Designing a nanobody against a Sphingobium oxidoreductase

The target is an oxidoreductase from Sphingobium, or possibly one domain of it. The site considered here spans helices, strands and loops, and mixes charged, polar and hydrophobic side chains. All structures and outcomes below are computed predictions, and none comes from an experiment.

Target sequence: MLAIERRLLMPVIDMEARPVSDTWIDGALDHRIAAEPLVVPIATLVVLSPGEVEEARPIGVRVTPGAEIERLFAMVDHLDLIVIEFPSFRDGRGFTLATTLRGRHRFTGDLRASGQVLPDQFAALCACGFSTIETSASHPPEQWQRALAATGATDRSAGPLLKRLLTRSDTAQQEMLHLPTEAGEPG

Starting nanobody: QVQLQESGGGLVQAGGSLRLSCAASERTFNKYSVGWFRQAPGREREFLAQINGGGTLMYYAESVKDRTTISRDNAKNTVYLEMNNLNADDTGIYFCAAGRRPNRLKVDDYDYWGQGTQVTVSS

Predicted structure:
């Protein structure tokens, strides 16, 4: 029951939809496990001293947007990975959390999206500062690769098209459904 | 302020291997993602590899991923690039660069650059 099923590997991709070598292990923190790159719940992390956190590096935290956010902000300088769990693809709080971590709190580590995320959200995830995505059986890396290719259909580069899709005031970011004509790319 | 110094360049035989080092002067180097780039004569800088601050996330350019390893030793404030099976197309100046975010792989995403080290591959 402990984190064993999480090791039935969901590929992690970068923001160019390439699989990455990921060595992070979900689990309970042990004071003696300083060498392993461990991802823990925020409640586990907040009971540690700064020295204990530094000894445990590389260390990451898995968080859902909610009541523990202020404790997370106090810890960002000590973390190498923050995994934001999206409880629903209609829940926009993960995007807001990501932009806050990158901007106000200047988090420089790996910011990872996990849970209920869809490939058509790829550009928005990139804009908010995510650097990796835990894929799922429902949306394997191939779907993310196709979504990235579709946004680059202009052949210019992902940059200009990506910037156009990354405007945060775009209402399409708030909707799970995308208009077919939103494919302002001809195809 | 981060000052970067590359070392380990020089003349290498084709088919040989290379280990470059990027050493930093700073106390916060372990928070930076570090990238390696190379520049052949008359060409633009080409991304090769990046490692994040904690050493847990590595990115590689497709052209070199099968023969390249990036690593870091934060106790020594040093990032390493190992390349095997070198050929003449690997000749150029190799630069390390430090940036604030992982998965930002373009030249403009890096705030600090070393002066570069020459690698020449002879056949």
């Amino acid at each position: 029951m402990l984190a064993i099923e999480r090791r039935l590997l969901m590929p992690v991709i970068d923001m160019e939809a390439r699989p990455v070598s990921d060595t992070w292990i979900d689990g309970a923190l042990d004071h003696r496990i300083a060498a392993e790159p461990l991802v823990v719940p925020i409640a586990t992390l907040v009971v540690l001293s700064p020295g204990e956190v530094e000894e445990a590096r590389p260390i990451g935290v898995r968080v859902t947007p909610g009541a523990e956010i202020e404790r997370l902000f106090a810890m960002v300088d000590h973390l190498d990975l923050i995994v934001i769990e999206f409880p629903s693809f209609r829940d926009g709080r993960g995007f807001t959390l990501a932009t806050t971590l990158r901007g106000r709190h200047r988090f420089t580590g790996d910011l990872r999206a996990s849970g209920q995320v869809l490939p058509d959200q790829f550009a928005a995830l990139c804009a908010c500062g995510f650097s990796t995505i835990e894929t799922s059986a429902s949306h394997p890396p191939e779907q993310w690769q196709r979504a990235l290719a579709a946004t680059g259909a202009t052949d210019r580069s992902a940059g200009p098209l990506l910037k156009r899709l990354l405007t945060r005031s775009d209402t399409a970011q708030q909707e799970m459904l995308h208009l077919p004509t939103e494919a302002g790319e001809p195809g | 302020q981060v000052q970067l110094q590359e070392s380990g360049g020089g003349l290498v035989q084709a088919g040989g291997s290379l280990r470059l080092s990027c050493a930093a002067s700073e106390r916060t180097f372990n928070k930076y993602s570090v990238g390696w780039f190379r520049q052949a004569p008359g060409r633009e800088r080409e991304f090769l590899a990046q490692i994040n601050g904690g050493g847990t996330l590595m990115y590689y350019a497709e052209s070199v991923k099968d023969r390249t390893t990036i690593s870091r030793d934060n106790a020594k404030n040093t990032v390493y690039l190992e390349m095997n099976n070198l050929n003449a197309d690997d000749t150029g100046i190799y630069f390390c660069a430090a940036g604030r975010r992982p998965n930002r792989l373009k030249v403009d995403d890096y705030d600090y650059w070393g002066q570069g080290t020459q690698v020449t591959v002879s056949s």

Residues are numbered sequentially along each chain, without an antibody numbering scheme. Mutations are always in the binder. Each variant is built on and compared with the baseline, the best design so far. The first baseline is the starting nanobody, which has no reliable predicted pose.

1. L57V shortens a CDR2 leucine that has no established contacts. The variant is inferior by the score. Its placement remains uncertain, so contacts cannot explain the decline.

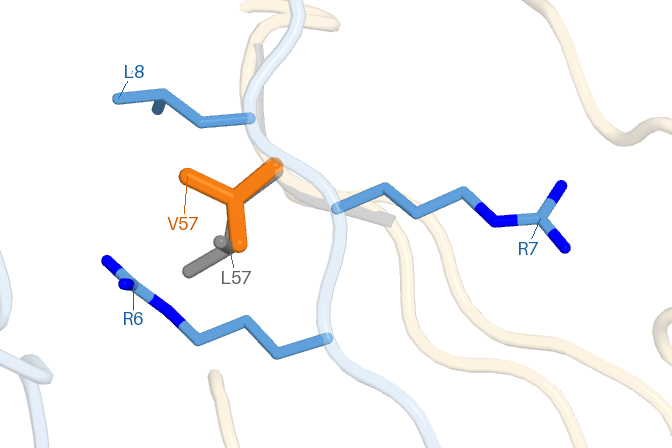
L57V near target R6, R7 and L8, with the old side chain gray, the new one orange and target residues blue. The close-ups each come from a single predicted structure, whose polar contacts are dashed; the description keeps to bonds found in a majority of the models.

2. Y59N replaces a CDR2 tyrosine, also without known partners, with a small amide. By the score, this variant is inferior. Again there is no dependable pose to interpret.

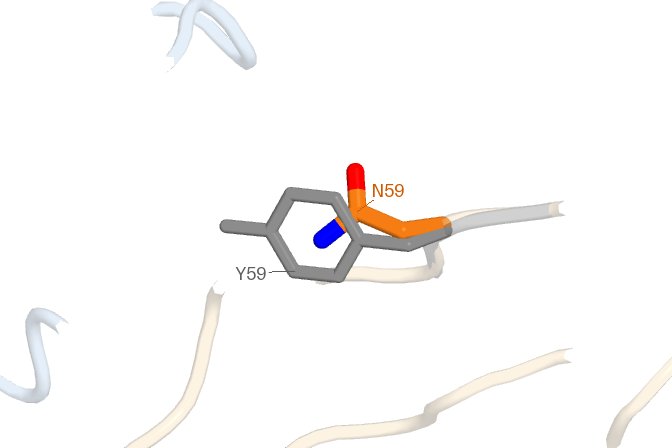
Y59N, with no target residue close enough to draw.

3. K31R in CDR1 comes together with G54A and M58T in CDR2, all at positions with no defined contacts yet. The result is far superior by the score and becomes the baseline. A pose emerges in which R31 forms a salt bridge with target E54 and packs against target D77, hydrogen-bonding to its backbone. R31 also lies near the like-charged target R57, and its own backbone bonds to target T108. A54 rests against target D80, while T58 has no consistent partner. Arginine's network looks useful, but this comparison cannot divide the credit.

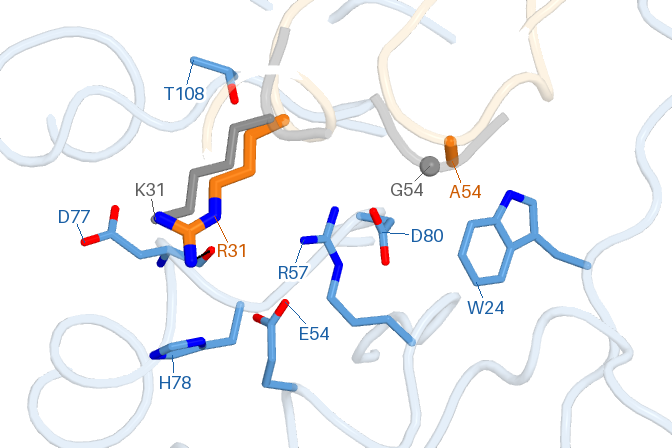
K31R and G54A with target residues including E54, R57, D77, D80 and T108.

4. R31I, Y59W and R101G are combined. In the baseline, R31 holds the network just described, Y59 lies against target D14, and R101 in CDR3 packs against the like-charged target R102. The combination proves far inferior by the score. In a different pose, I31 has no lasting contact, W59 meets target R32 and A34, and G101 only grazes target E55. Losing the salt bridge may matter, but no single mutation can be blamed.

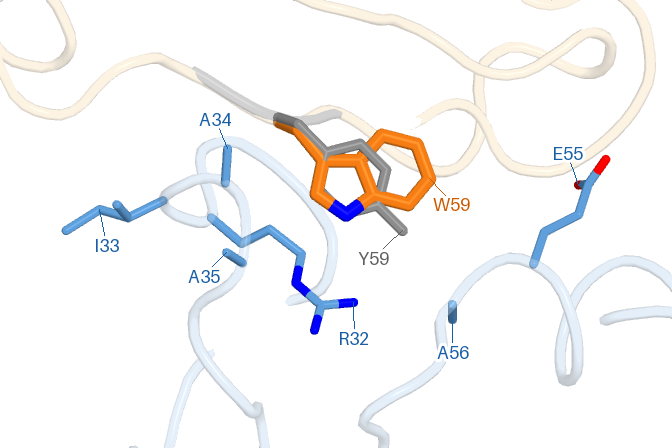
Y59W with target residues including R32, A34 and E55.

5. R31K restores lysine, keeping the positive charge at the position that engages target E54 and D77. The variant is inferior by the score. The pose shifts, and K31 merely brushes target R57. Charge alone seems insufficient: arginine's longer, flat-ended side chain can probably bridge partners that lysine cannot.

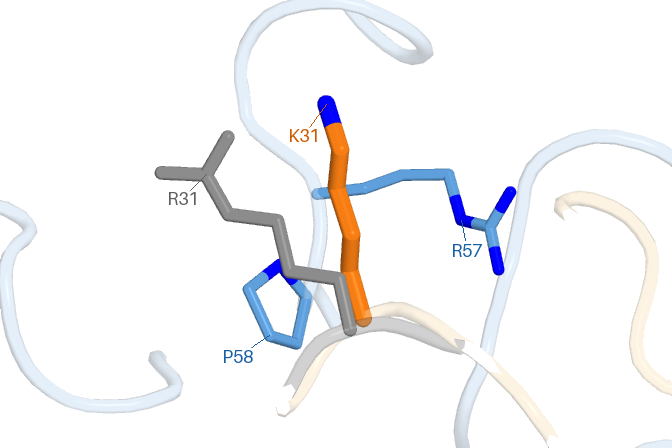
R31K with target R57 and P58.

6. D108P puts proline in place of a CDR3 aspartate with no persistent target contact. By the score it is far inferior, and the pose becomes unreliable. No lost contact explains this, though proline may distort the loop by restricting its backbone.

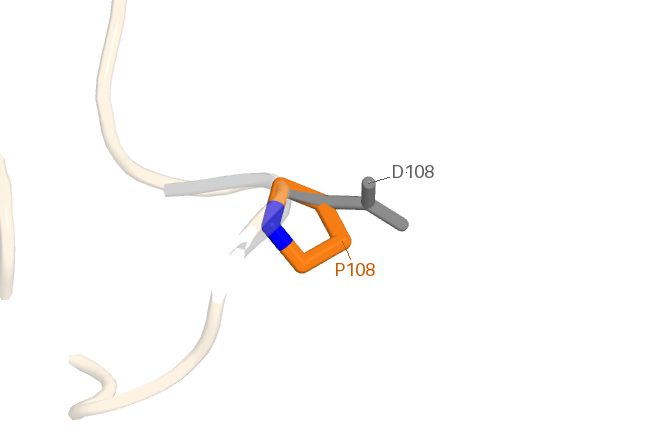
D108P, with no target residue within drawing range.

7. Y32Q replaces the CDR1 ring that packs against target T108 with a flexible amide. This gives a far inferior design by the score. No trustworthy pose remains, suggesting that the ring supports the interface or the neighbouring loops.

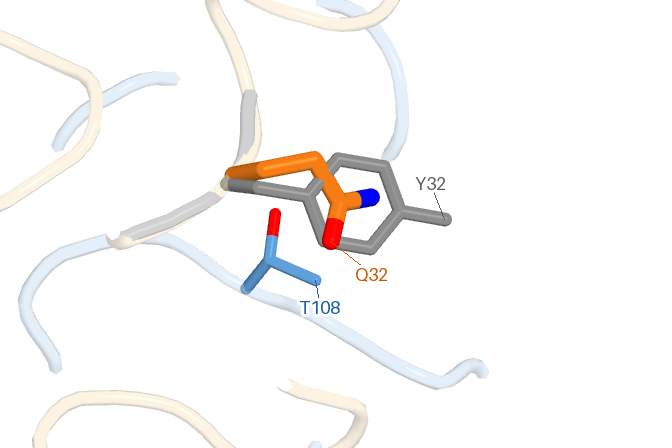
Y32Q with target T108.

8. D109N neutralizes a CDR3 aspartate that has no regular target partner in this baseline. The variant is far inferior by the score and cannot be placed reliably. Since the shape hardly changes, the carboxylate itself probably matters, although the baseline's contacts do not show why.

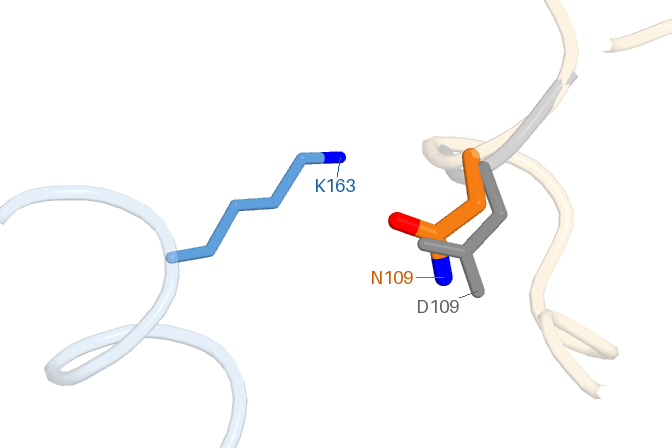
D109N with target K163.

9. R31L, Y32F and K106Q remove, respectively, the charge paired with target E54, the hydroxyl of the ring against target T108, and a CDR3 charge with no stable partner. Together they are far inferior by the score, leaving the pose uncertain. Loss of arginine is a plausible contributor, given variant 5, but the other two mutations are not tested separately.

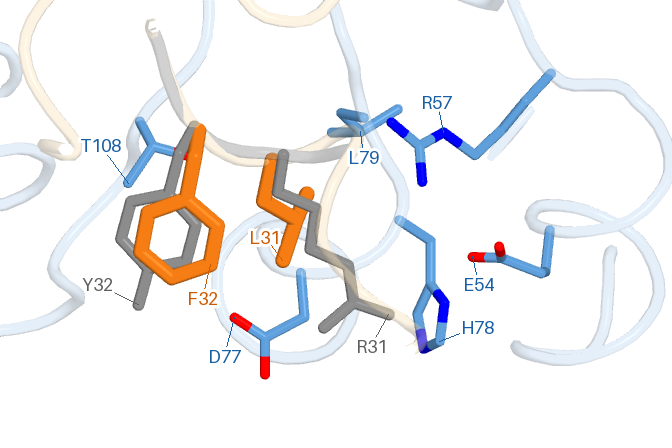
R31L and Y32F with target residues including E54, R57, D77 and T108.

10. P102G removes a CDR3 proline that sits against target G109 and S131. By the score, the change is far inferior. The model no longer settles on a pose. Glycine offers less packing surface and more backbone freedom, and either could be responsible.

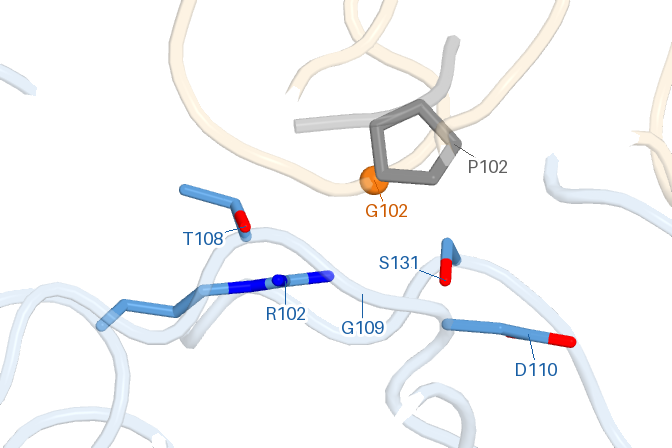
P102G with target residues including G109, D110 and S131.

11. Y59W, now alone, enlarges the ring lying against target D14. The variant is superior by the score and is carried forward as the baseline. W59 keeps that packing and adds a hydrogen bond to D14, presumably through its indole NH. As the pose shifts, binder T56 meets target P37 and binder N103 meets target D14, while binder L57 leaves target T132. A broad ring with a well-placed donor appears to suit the aspartate, a benefit that variant 4 concealed.

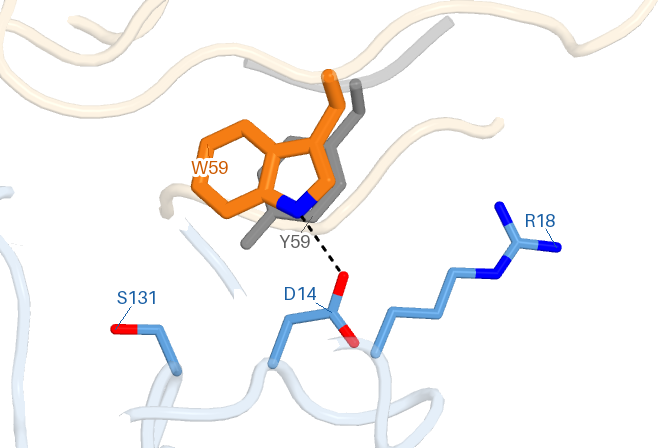
Y59W with target D14, R18 and S131.

12. R27K, L57Y and P102F are introduced together. R27 in CDR1 has no consistent contact, L57 packs against target V20 and D110, and P102 against target G109, D110 and S131. This set is far inferior by the score and yields no credible pose. The two new rings may crowd the interface, but their effects cannot be separated.

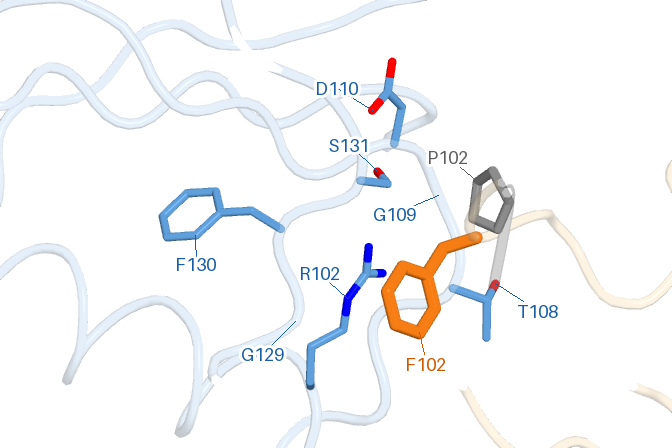
P102F with target residues including G109, D110 and S131.

13. R101L replaces the arginine lying against target R102 with a neutral, hydrophobic side chain. Far superior by the score, this variant becomes the baseline. L101 still packs against R102 and also reaches target L162 and L166. Binder R100 gains packing and a backbone hydrogen bond at target L166, and binder R104 bonds to the backbone of target F130. Leucine probably both relieves charge repulsion and fills a hydrophobic patch.

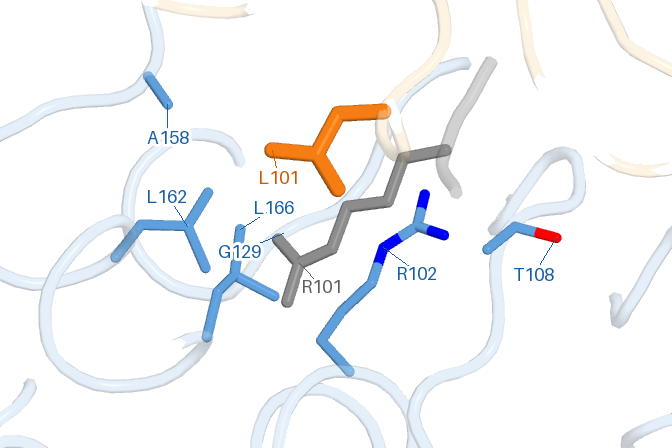
R101L with target residues including R102, L162 and L166.

14. R104S shortens a CDR3 arginine that hydrogen-bonds to the backbone of target C126 and F130 and packs against target S157 and A158. The outcome is far inferior by the score. S104 holds no lasting contact, binder N103 loses target D14 and M15, and binder N30 loses its backbone bond to target R57. Serine is probably too short to anchor the loop.

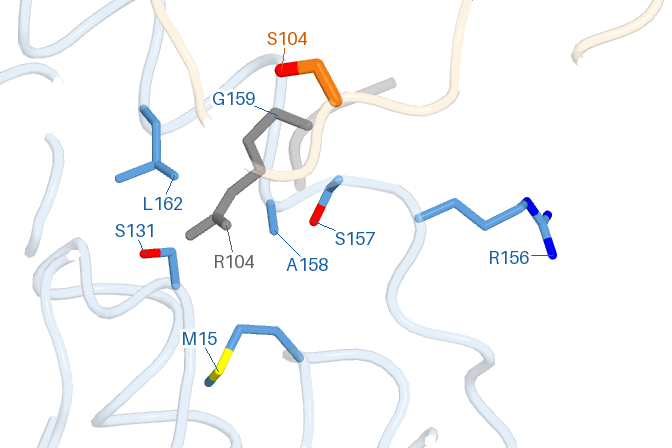
R104S with target residues including M15, S157 and A158.

15. L57W puts a large ring where leucine touches target V20 and D110. By the score, the variant is far inferior. W57 retains only D110, while in CDR1, R31 loses its salt bridge to target E54 and N30 its backbone bond to target R57. The added bulk may alter how the whole nanobody sits.

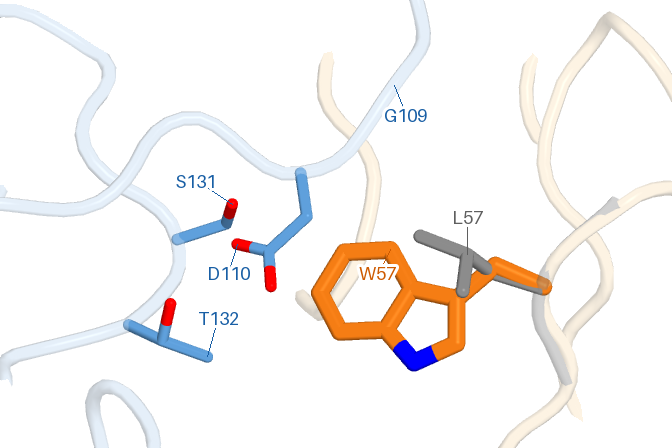
L57W with target G109, D110, S131 and T132.

16. L105Y changes a CDR3 residue whose backbone hydrogen-bonds to that of target R156. It is far inferior by the score. The pose shifts, the bond disappears, and Y105 only skims target E16 and R18. Binder R104 gains a salt bridge with target E16 but approaches the positive R18, and binder R100 loses its bond to target L166. The ring probably displaces the loop, at a cost the new salt bridge does not repay.

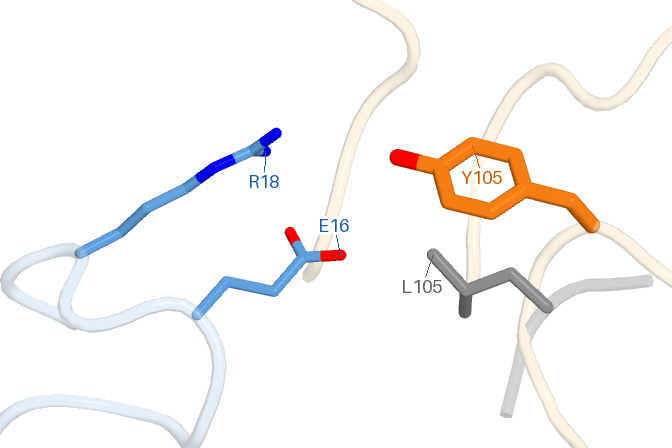
L105Y with target E16 and R18.

17. D108E lengthens an aspartate that now grazes target K163. The variant is about equal by the score, and the baseline stays. E108 lightly touches target S157 and K163. This peripheral position seems to accept either acid, although it does not tolerate proline in variant 6.

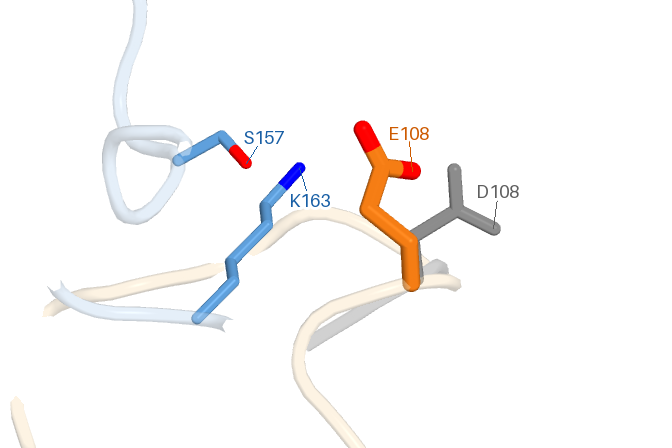
D108E with target S157 and K163.

18. L57F substitutes a phenyl ring for the leucine against target V20 and D110. The variant is far inferior by the score and has no reliable pose. Together with tryptophan in variant 15, this suggests that hydrophobicity is not enough here and that leucine's shape matters.

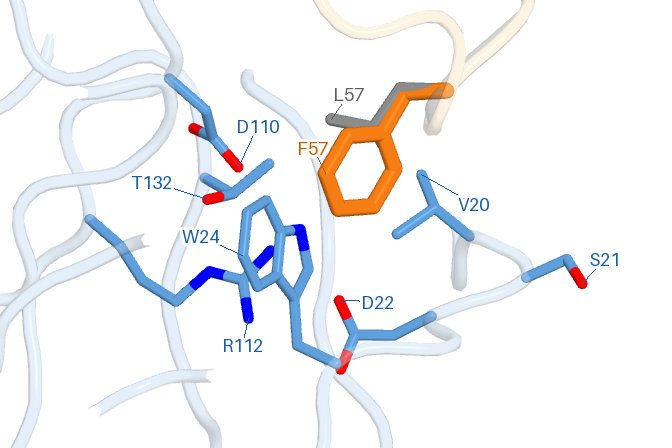
L57F with target residues including V20, W24 and D110.

The best design is variant 13, carrying K31R, G54A, M58T, Y59W and R101L. It is far superior to the start by the score, and its interface is predicted with confidence.

Final nanobody: QVQLQESGGGLVQAGGSLRLSCAASERTFNRYSVGWFRQAPGREREFLAQINGAGTLTWYAESVKDRTTISRDNAKNTVYLEMNNLNADDTGIYFCAAGRLPNRLKVDDYDYWGQGTQVTVSS

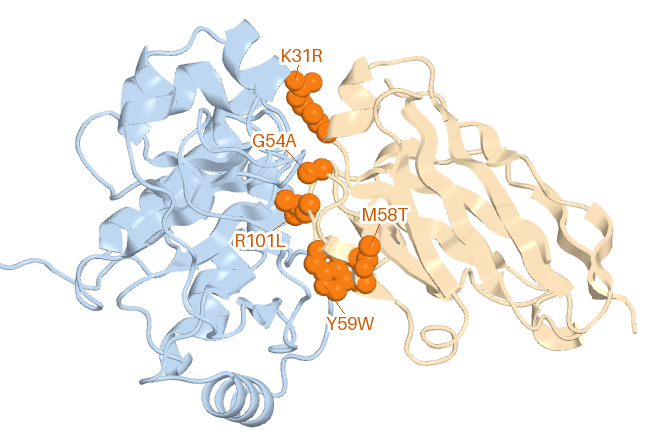
The final complex, with the target pale blue, the binder pale orange and side chains that differ from the start as orange spheres.

The predictions favor a binder that engages this target with all three CDRs. In CDR1, they favor arginine at 31, reaching target E54 and D77, with tyrosine retained at 32. In CDR2, they favor leucine at 57 against target V20 and D110, and tryptophan at 59 bonding to target D14. Binder A54 touches target D80, but its individual value is untested.

CDR3 supplies the broadest contact. The preferred pattern is hydrophobic leucine at 101 against target L162 and L166, compact proline at 102 against target G109 and S131, and a long arginine at 104 bonding to the target backbone. Leucine at 105 preserves the backbone pairing with target R156, and aspartate at 109 forms a salt bridge with target K163 in the final model.

The predictions argue against aromatic rings at binder 57, tyrosine at 105, a positive charge at 101 beside target R102, and proline at 108. They also discourage shrinking binder residues 102 or 104, and even the seemingly mild substitutions R31K and D109N.